Designing a minibinder against a putative pterin-4-alpha-carbinolamine dehydratase

How does a small helical protein hold on to a surface covered in charge? This site, on a putative pterin-4-alpha-carbinolamine dehydratase from Modestobacter, offers a helix rich in aspartate and glutamate, a short loop, and strands bearing basic residues. Water already solvates such groups well, so a binder has to offer something worth the exchange. All the structures and outcomes we will see come from computation, and none has been measured in the laboratory.

Here is the target: MARRILLNPDELSDALEELPEWAGDVHGIHRRVKGIDFRSAARCVTALADVAEELDHHPDVEISYGNLTVHLITHSVDGVTELDVEFARRADVHLDDAGETA

And here is the 94-residue starting binder: SLERIEALEKMIEQLEEVVRLLREEGAPVDKEIRRKVMRALNSHNNMPDSLEEALPKVKRKIKDVKDKEAFIETAEEAIEIAKEFLEEERRARQ

The binder's second helix lies against the target's acidic helix, while its third runs past the loop and strands. Each new design is built on the best so far, which we call the reference, and compared with it.

Design 1 mutates arginine 35 to lysine, and it ranks far worse. The binder's Arg35 rests against target Asp10, forms salt bridges with Asp10 and Asp14, and makes a backbone hydrogen bond with Ser13. With lysine, no reliable complex is predicted. The charge is the same, so the reach and multiple donors of the guanidinium group probably matter.

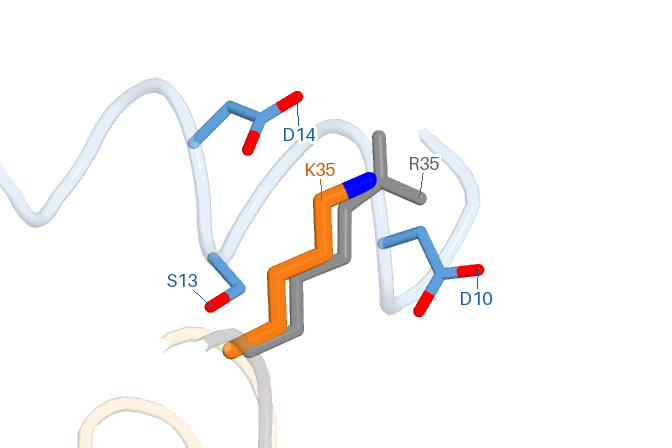
Arginine 35 to lysine beside target Asp10, Ser13 and Asp14, with the old side chain gray, the new one orange and target residues blue. Dashes in these pictures mark polar contacts in a single prediction; the text counts only contacts that most of the models share.

Design 2 combines arginine 39 to glutamate with glutamate 52 to lysine, and also ranks far worse. In the reference, Arg39 pairs with target Asp10 and Glu52 with target Arg32. After both reversals the binder's placement is uncertain. Like charges plausibly repel, though we cannot divide the blame.

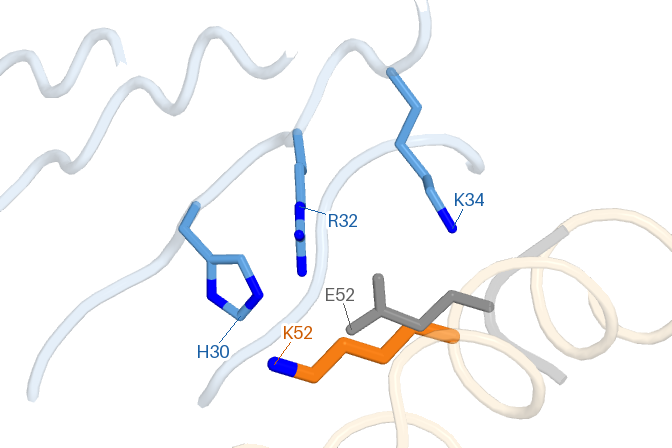
Glutamate 52 to lysine, with target His30, Arg32 and Lys34.

Design 3, glutamate 52 to alanine, ranks about level with the reference. The salt bridge to target Arg32 disappears, and alanine makes no lasting contact. That ion pair seems dispensable here, perhaps because it barely repays the cost of shedding water.

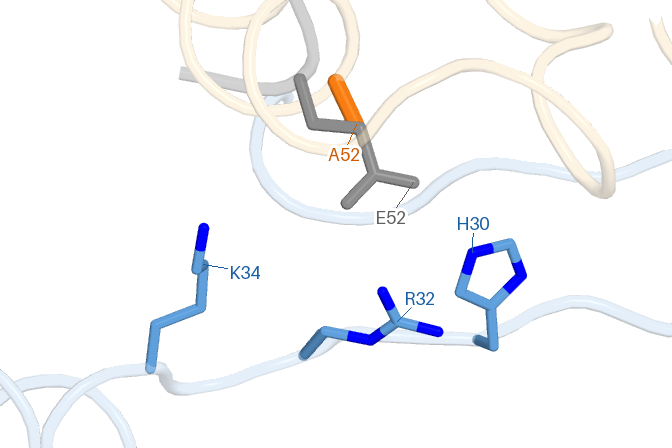
Glutamate 52 to alanine, with target His30, Arg32 and Lys34.

With aspartate 49 to glutamine and lysine 59 to phenylalanine, design 4 ranks far worse. Asp49 lies against target Lys34 and makes a backbone hydrogen bond with it, while Lys59 touches target Pro20 and donates hydrogen bonds to the backbone of Pro20 and Trp22. The mutant has no dependable binding mode. Phenylalanine cannot donate those bonds, but either mutation could be responsible.

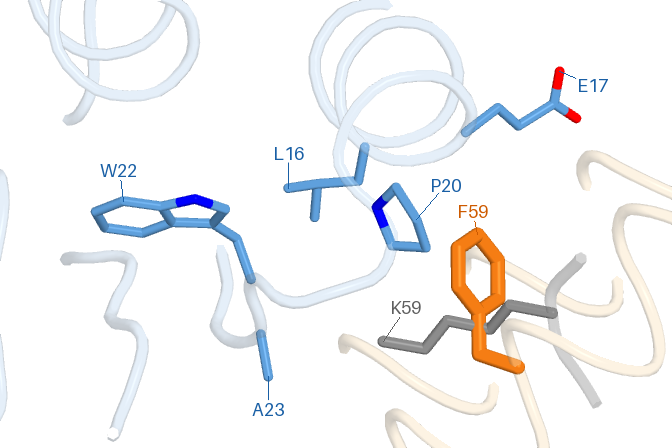
Lysine 59 to phenylalanine, with target Leu16, Glu17, Pro20, Trp22 and Ala23.

Design 5 takes methionine 38 to phenylalanine and ranks far better. Both side chains lie against target Glu17, and the binder's Lys63 now also packs against target Glu18. A rigid ring may cover the methylene groups of Glu17 more effectively than a flexible methionine. This becomes the reference, and Phe38 is carried forward.

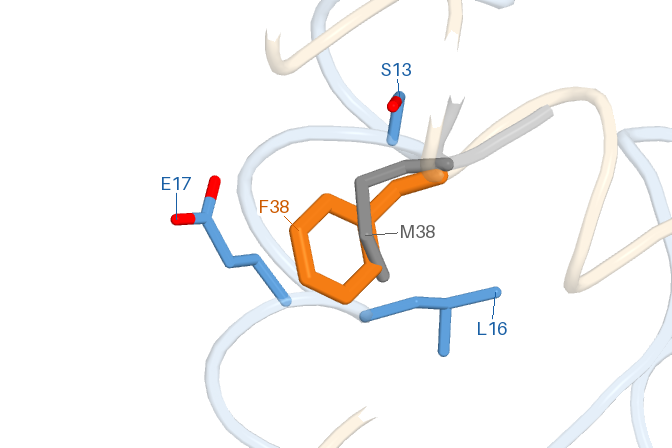
Methionine 38 to phenylalanine, with target Ser13, Leu16 and Glu17.

Glutamate 53 to glutamine and lysine 59 to isoleucine make design 6, which ranks far worse. Position 53 still touches target Lys34, and position 59 still touches target Pro20. But the hydrogen bonds to the loop backbone are gone, as is the packing of Lys63 against target Glu18. Nonpolar contact appears a poor substitute for lysine's amine, although the charge lost at 53 may contribute.

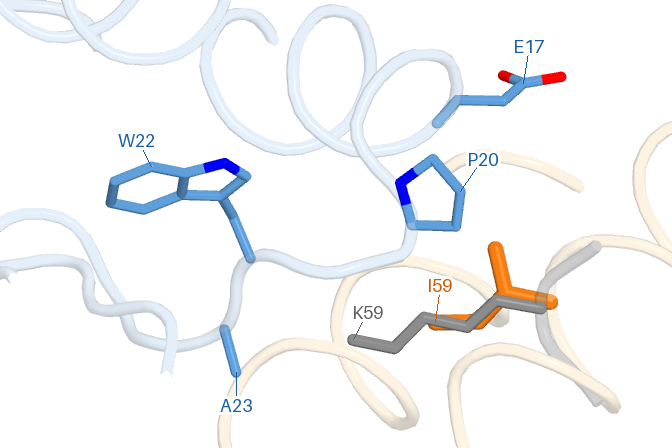
Lysine 59 to isoleucine, with target Glu17, Pro20, Trp22 and Ala23.

Design 7, arginine 35 to tyrosine, ranks far below the reference. Arg35 spans target Asp10 and Asp14, packing and pairing with both, whereas tyrosine leaves the complex without a trustworthy pose. A neutral ring presumably cannot satisfy these neighboring carboxylates.

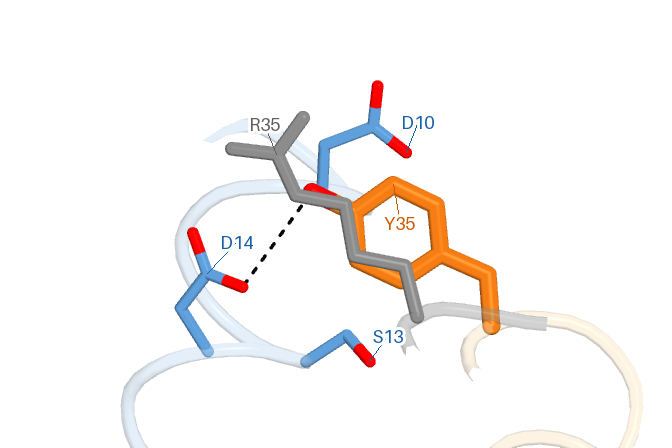
Arginine 35 to tyrosine, with target Asp10, Ser13 and Asp14.

Design 8 joins arginine 35 to tyrosine with phenylalanine 38 to asparagine, and the ranking is again far worse. The cation facing the target's aspartates and the ring over its Glu17 are both removed, and the pose is unresolved. Tyrosine alone does that much, so we learn little about asparagine.

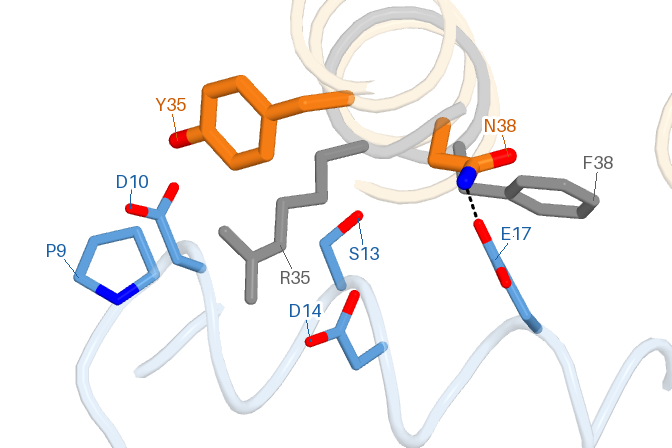
Arginine 35 to tyrosine and phenylalanine 38 to asparagine, with target Pro9, Asp10, Ser13, Asp14 and Glu17.

In design 9, arginine 35 to valine and aspartate 49 to lysine together rank far worse. No convincing complex emerges. Valine cannot replace the salt bridges to target Asp10 and Asp14, and lysine puts a positive charge where Asp49, in the current reference, pairs with target Arg32. Either could be enough.

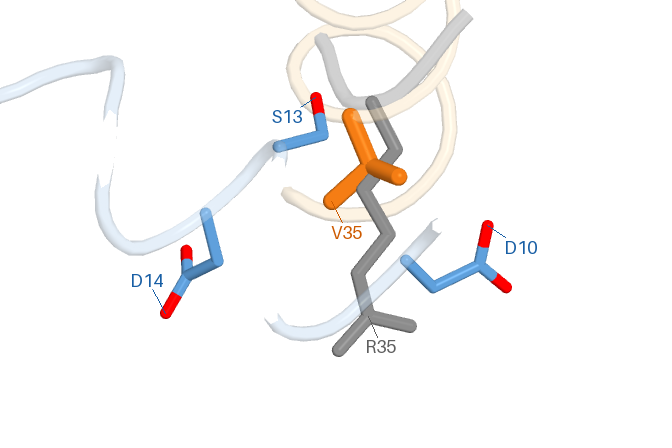
Arginine 35 to valine, with target Asp10, Ser13 and Asp14.

Design 10 carries phenylalanine 38 to lysine and asparagine 42 to histidine, and it ranks far worse. Phe38 covers target Glu17, while Asn42 nestles against target Leu16 and shares a main-chain hydrogen bond with Gly24. The mutant cannot be placed with confidence. Histidine may crowd that close approach, or lysine may pack less well than the ring despite its complementary charge.

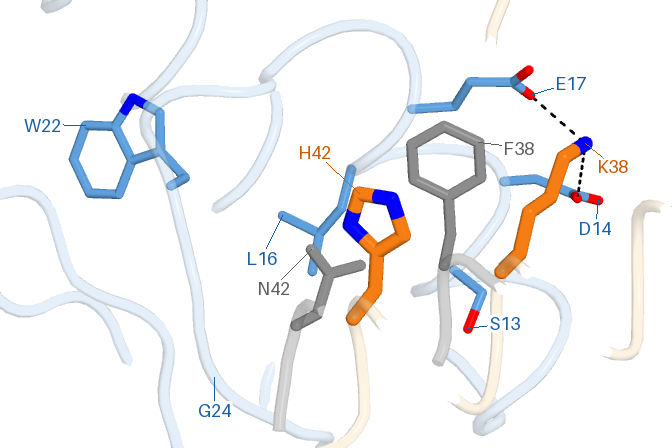
Asparagine 42 to histidine and phenylalanine 38 to lysine, with target Ser13, Asp14, Leu16, Glu17, Trp22 and Gly24.

Aspartate 49 to glutamate and proline 56 to valine give design 11, which ranks better. Position 49 exchanges its salt bridge with target Arg32 for packing against that residue and a hydrogen bond to target Asn67. Valine touches target Glu21, as proline did. Glutamate's extra reach may help, and so may removing a proline from a helix, but the two are not separated. Both enter the new reference.

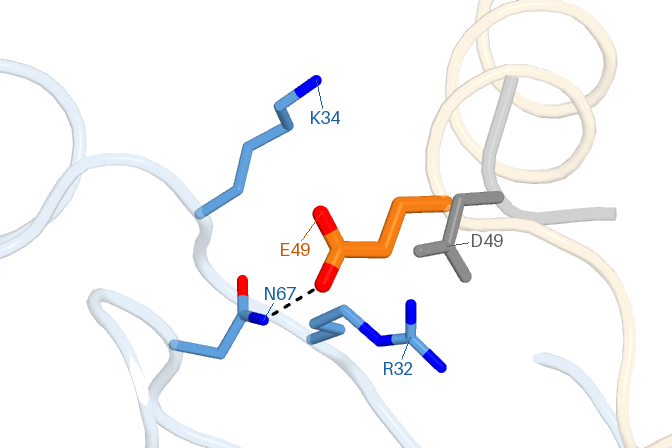
Aspartate 49 to glutamate, with target Arg32, Lys34 and Asn67.

Design 12, proline 48 to serine with threonine 74 to lysine, leaves the ranking essentially unchanged. The binder's Pro48 only grazes target Arg32, and serine lets even that go. Position 74, on the fourth helix, has no persistent target contact with either residue. Neither mutation is kept.

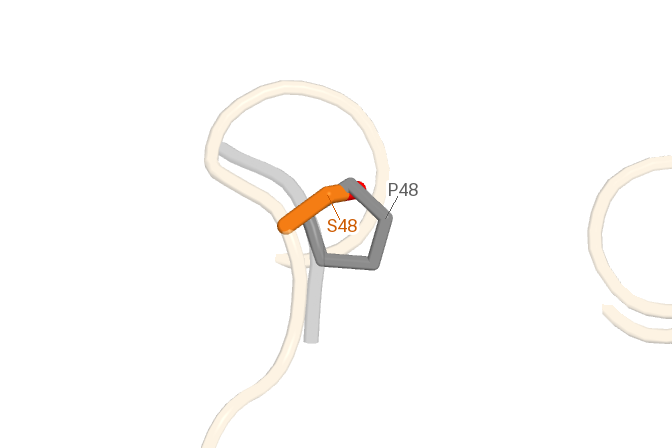
Proline 48 to serine, with no target residue near enough to draw.

Design 13 pairs isoleucine 62 to leucine with threonine 74 to lysine, and ranks much the same as the reference. Neither position engages the target consistently, before or after, which fits the lack of effect. The reference stays.

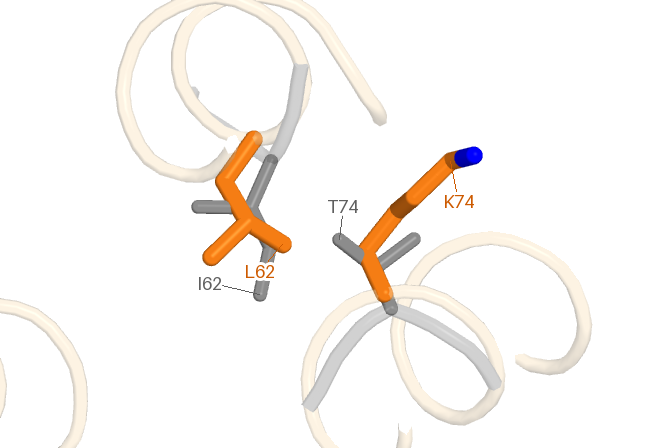
Isoleucine 62 to leucine and threonine 74 to lysine, with no target residue near enough to draw.

Serine 43 to alanine with isoleucine 62 to leucine, design 14, ranks better. Loop position 43 just brushes target Gly24 either way, and 62 still has no regular partner. Yet the binder packs more closely elsewhere: Arg35 against target Ser13, Arg39 against Pro9, and Asn42 against Ala23. Since Leu62 brought no gain in design 13, alanine is the likelier cause, perhaps by settling the end of the second helix, but it is never tested alone. This is now the reference.

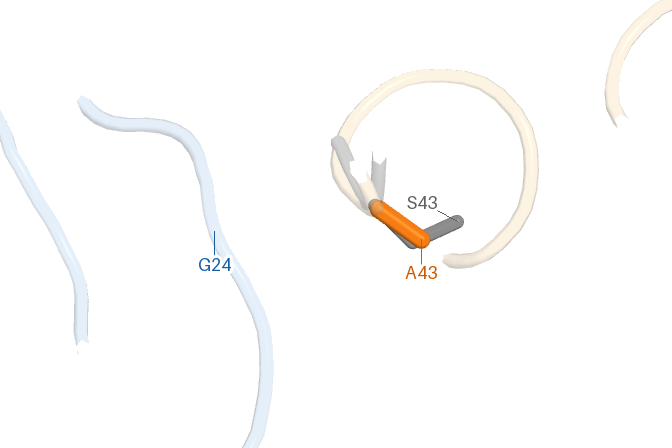
Serine 43 to alanine, with target Gly24.

Design 15 mutates glutamate 52 to arginine and ranks far worse. Glu52 here has a hydrogen bond to target His30 as well as its salt bridge to Arg32. Arginine loses both and sets a positive charge beside Arg32. The binder's Glu49 also releases target Asn67, and the recent packing against Ser13 and Ala23 disappears. Alanine was tolerated in the starting binder, so repulsion or bulk seems more damaging than the missing salt bridge.

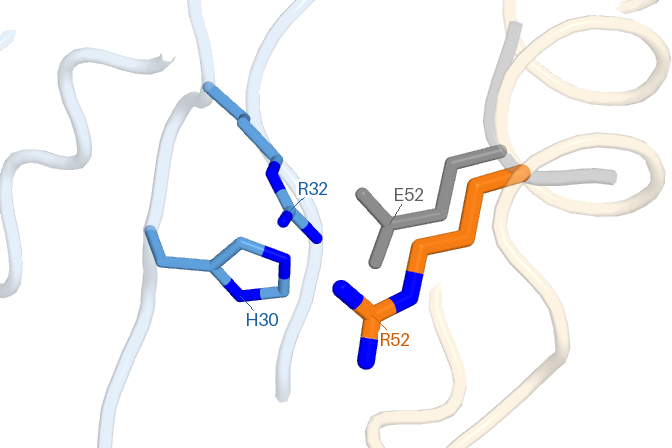
Glutamate 52 to arginine, with target His30 and Arg32.

With alanine 43 to tyrosine and valine 56 to tyrosine, design 16 ranks far worse. Tyr43 reaches target Asp25, and Tyr56 adds target Ala23 to the Glu21 contact. The binder's His44 meets Ala23 too, and Glu49 pairs with target Lys34. However, the packing gained in design 14 is lost. One or both rings may be wedging the second helix out of position, so new contacts need not mean a better fit.

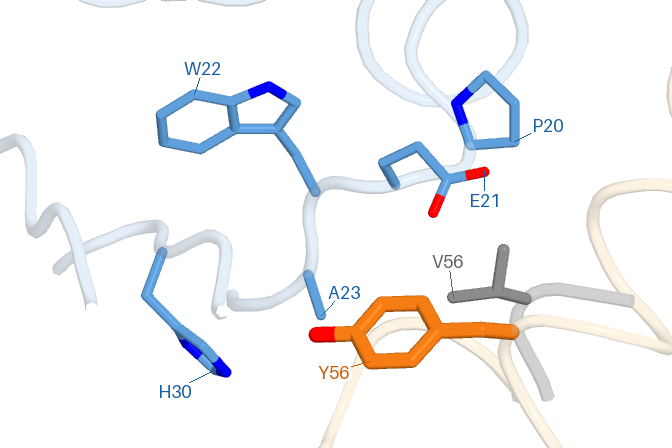
Valine 56 to tyrosine, with target Pro20, Glu21, Trp22, Ala23 and His30.

Design 17, arginine 35 to lysine with glutamate 52 to leucine, ranks far worse. Arginine's network with target Asp10, Ser13 and Asp14 is given up along with glutamate's bonds to His30 and Arg32, and no credible pose remains. Lysine alone had this effect in design 1, so leucine's share is unknown.

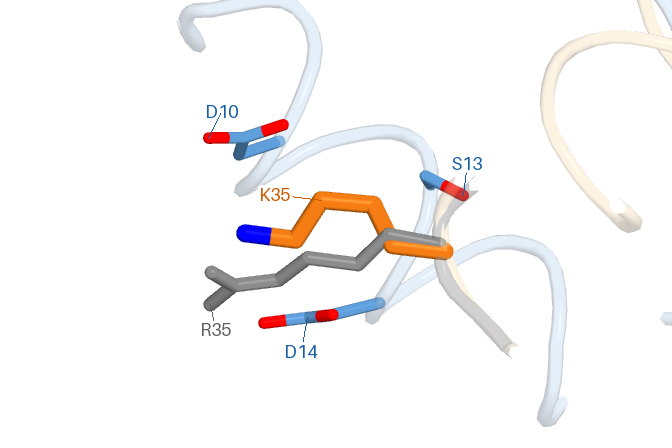
Arginine 35 to lysine, with the variant laid onto the earlier design's pose beside target Asp10, Ser13 and Asp14.

Arginine 35 to serine, design 18, ranks far worse. Serine hydrogen-bonds to target Asp10, the backbone bond with Ser13 survives, and the binder's His44 picks up target Ala23. But the salt bridges and packing at 35 are lost, and hydrogen bonding alone apparently cannot replace them. The contacts do not explain why serine retains a pose when lysine does not.

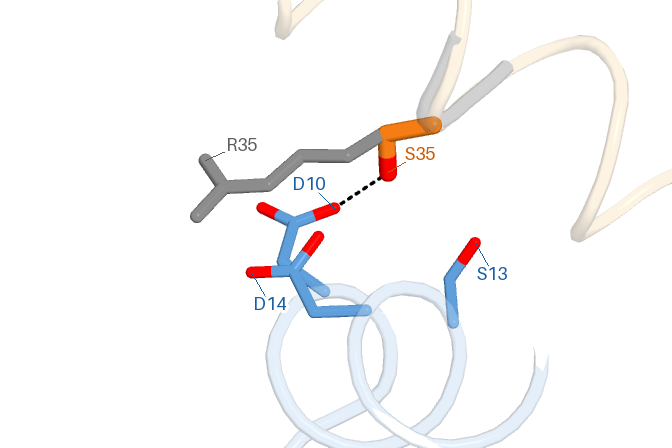
Arginine 35 to serine, with target Asp10, Ser13 and Asp14.

The best overall is design 14, which carries Phe38, Ala43, Glu49, Val56 and Leu62. It ranks far better than the starting binder, and its interface is predicted with confidence.

Its sequence is: SLERIEALEKMIEQLEEVVRLLREEGAPVDKEIRRKVFRALNAHNNMPESLEEALVKVKRKLKDVKDKEAFIETAEEAIEIAKEFLEEERRARQ

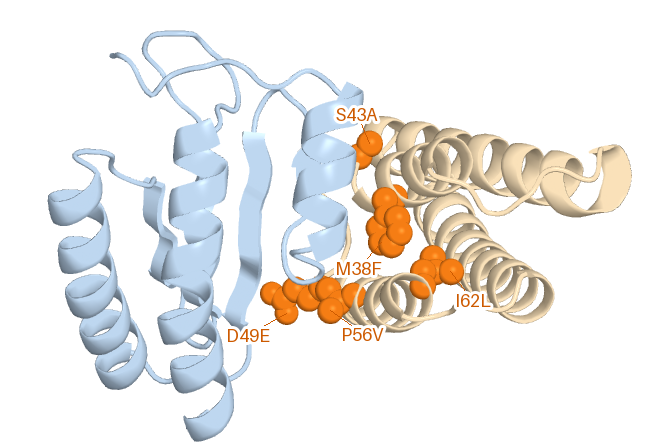
The whole final complex, with the target pale blue, the binder pale orange and the side chains that differ from the start as orange spheres.

So what does this target want? Along its acidic helix, the predictions favor arginine at binder position 35, spanning Asp10 and Asp14, and phenylalanine at 38, covering Glu17. The binder's Lys31, Arg34, Arg39 and Lys63 supply further salt bridges to that helix. At the target's loop, they favor keeping Lys59 as a donor to the backbone, with Arg60 pairing with Glu21 and Asn42 close to Gly24, although Lys59 and Asn42 are only changed in pairs and Arg60 not at all. Facing the target's Arg32 and Lys34, they favor glutamates at 49, 52 and 53, though 52 tolerates alanine in the starting binder. Compact side chains, alanine and valine, suit 43 and 56.

The predictions argue against replacing Arg35, even with lysine, against a positive charge opposite target Arg32, and against large rings at 43 and 56 together. They lean toward matching each charged patch with its opposite and adding nonpolar contact only where it fits.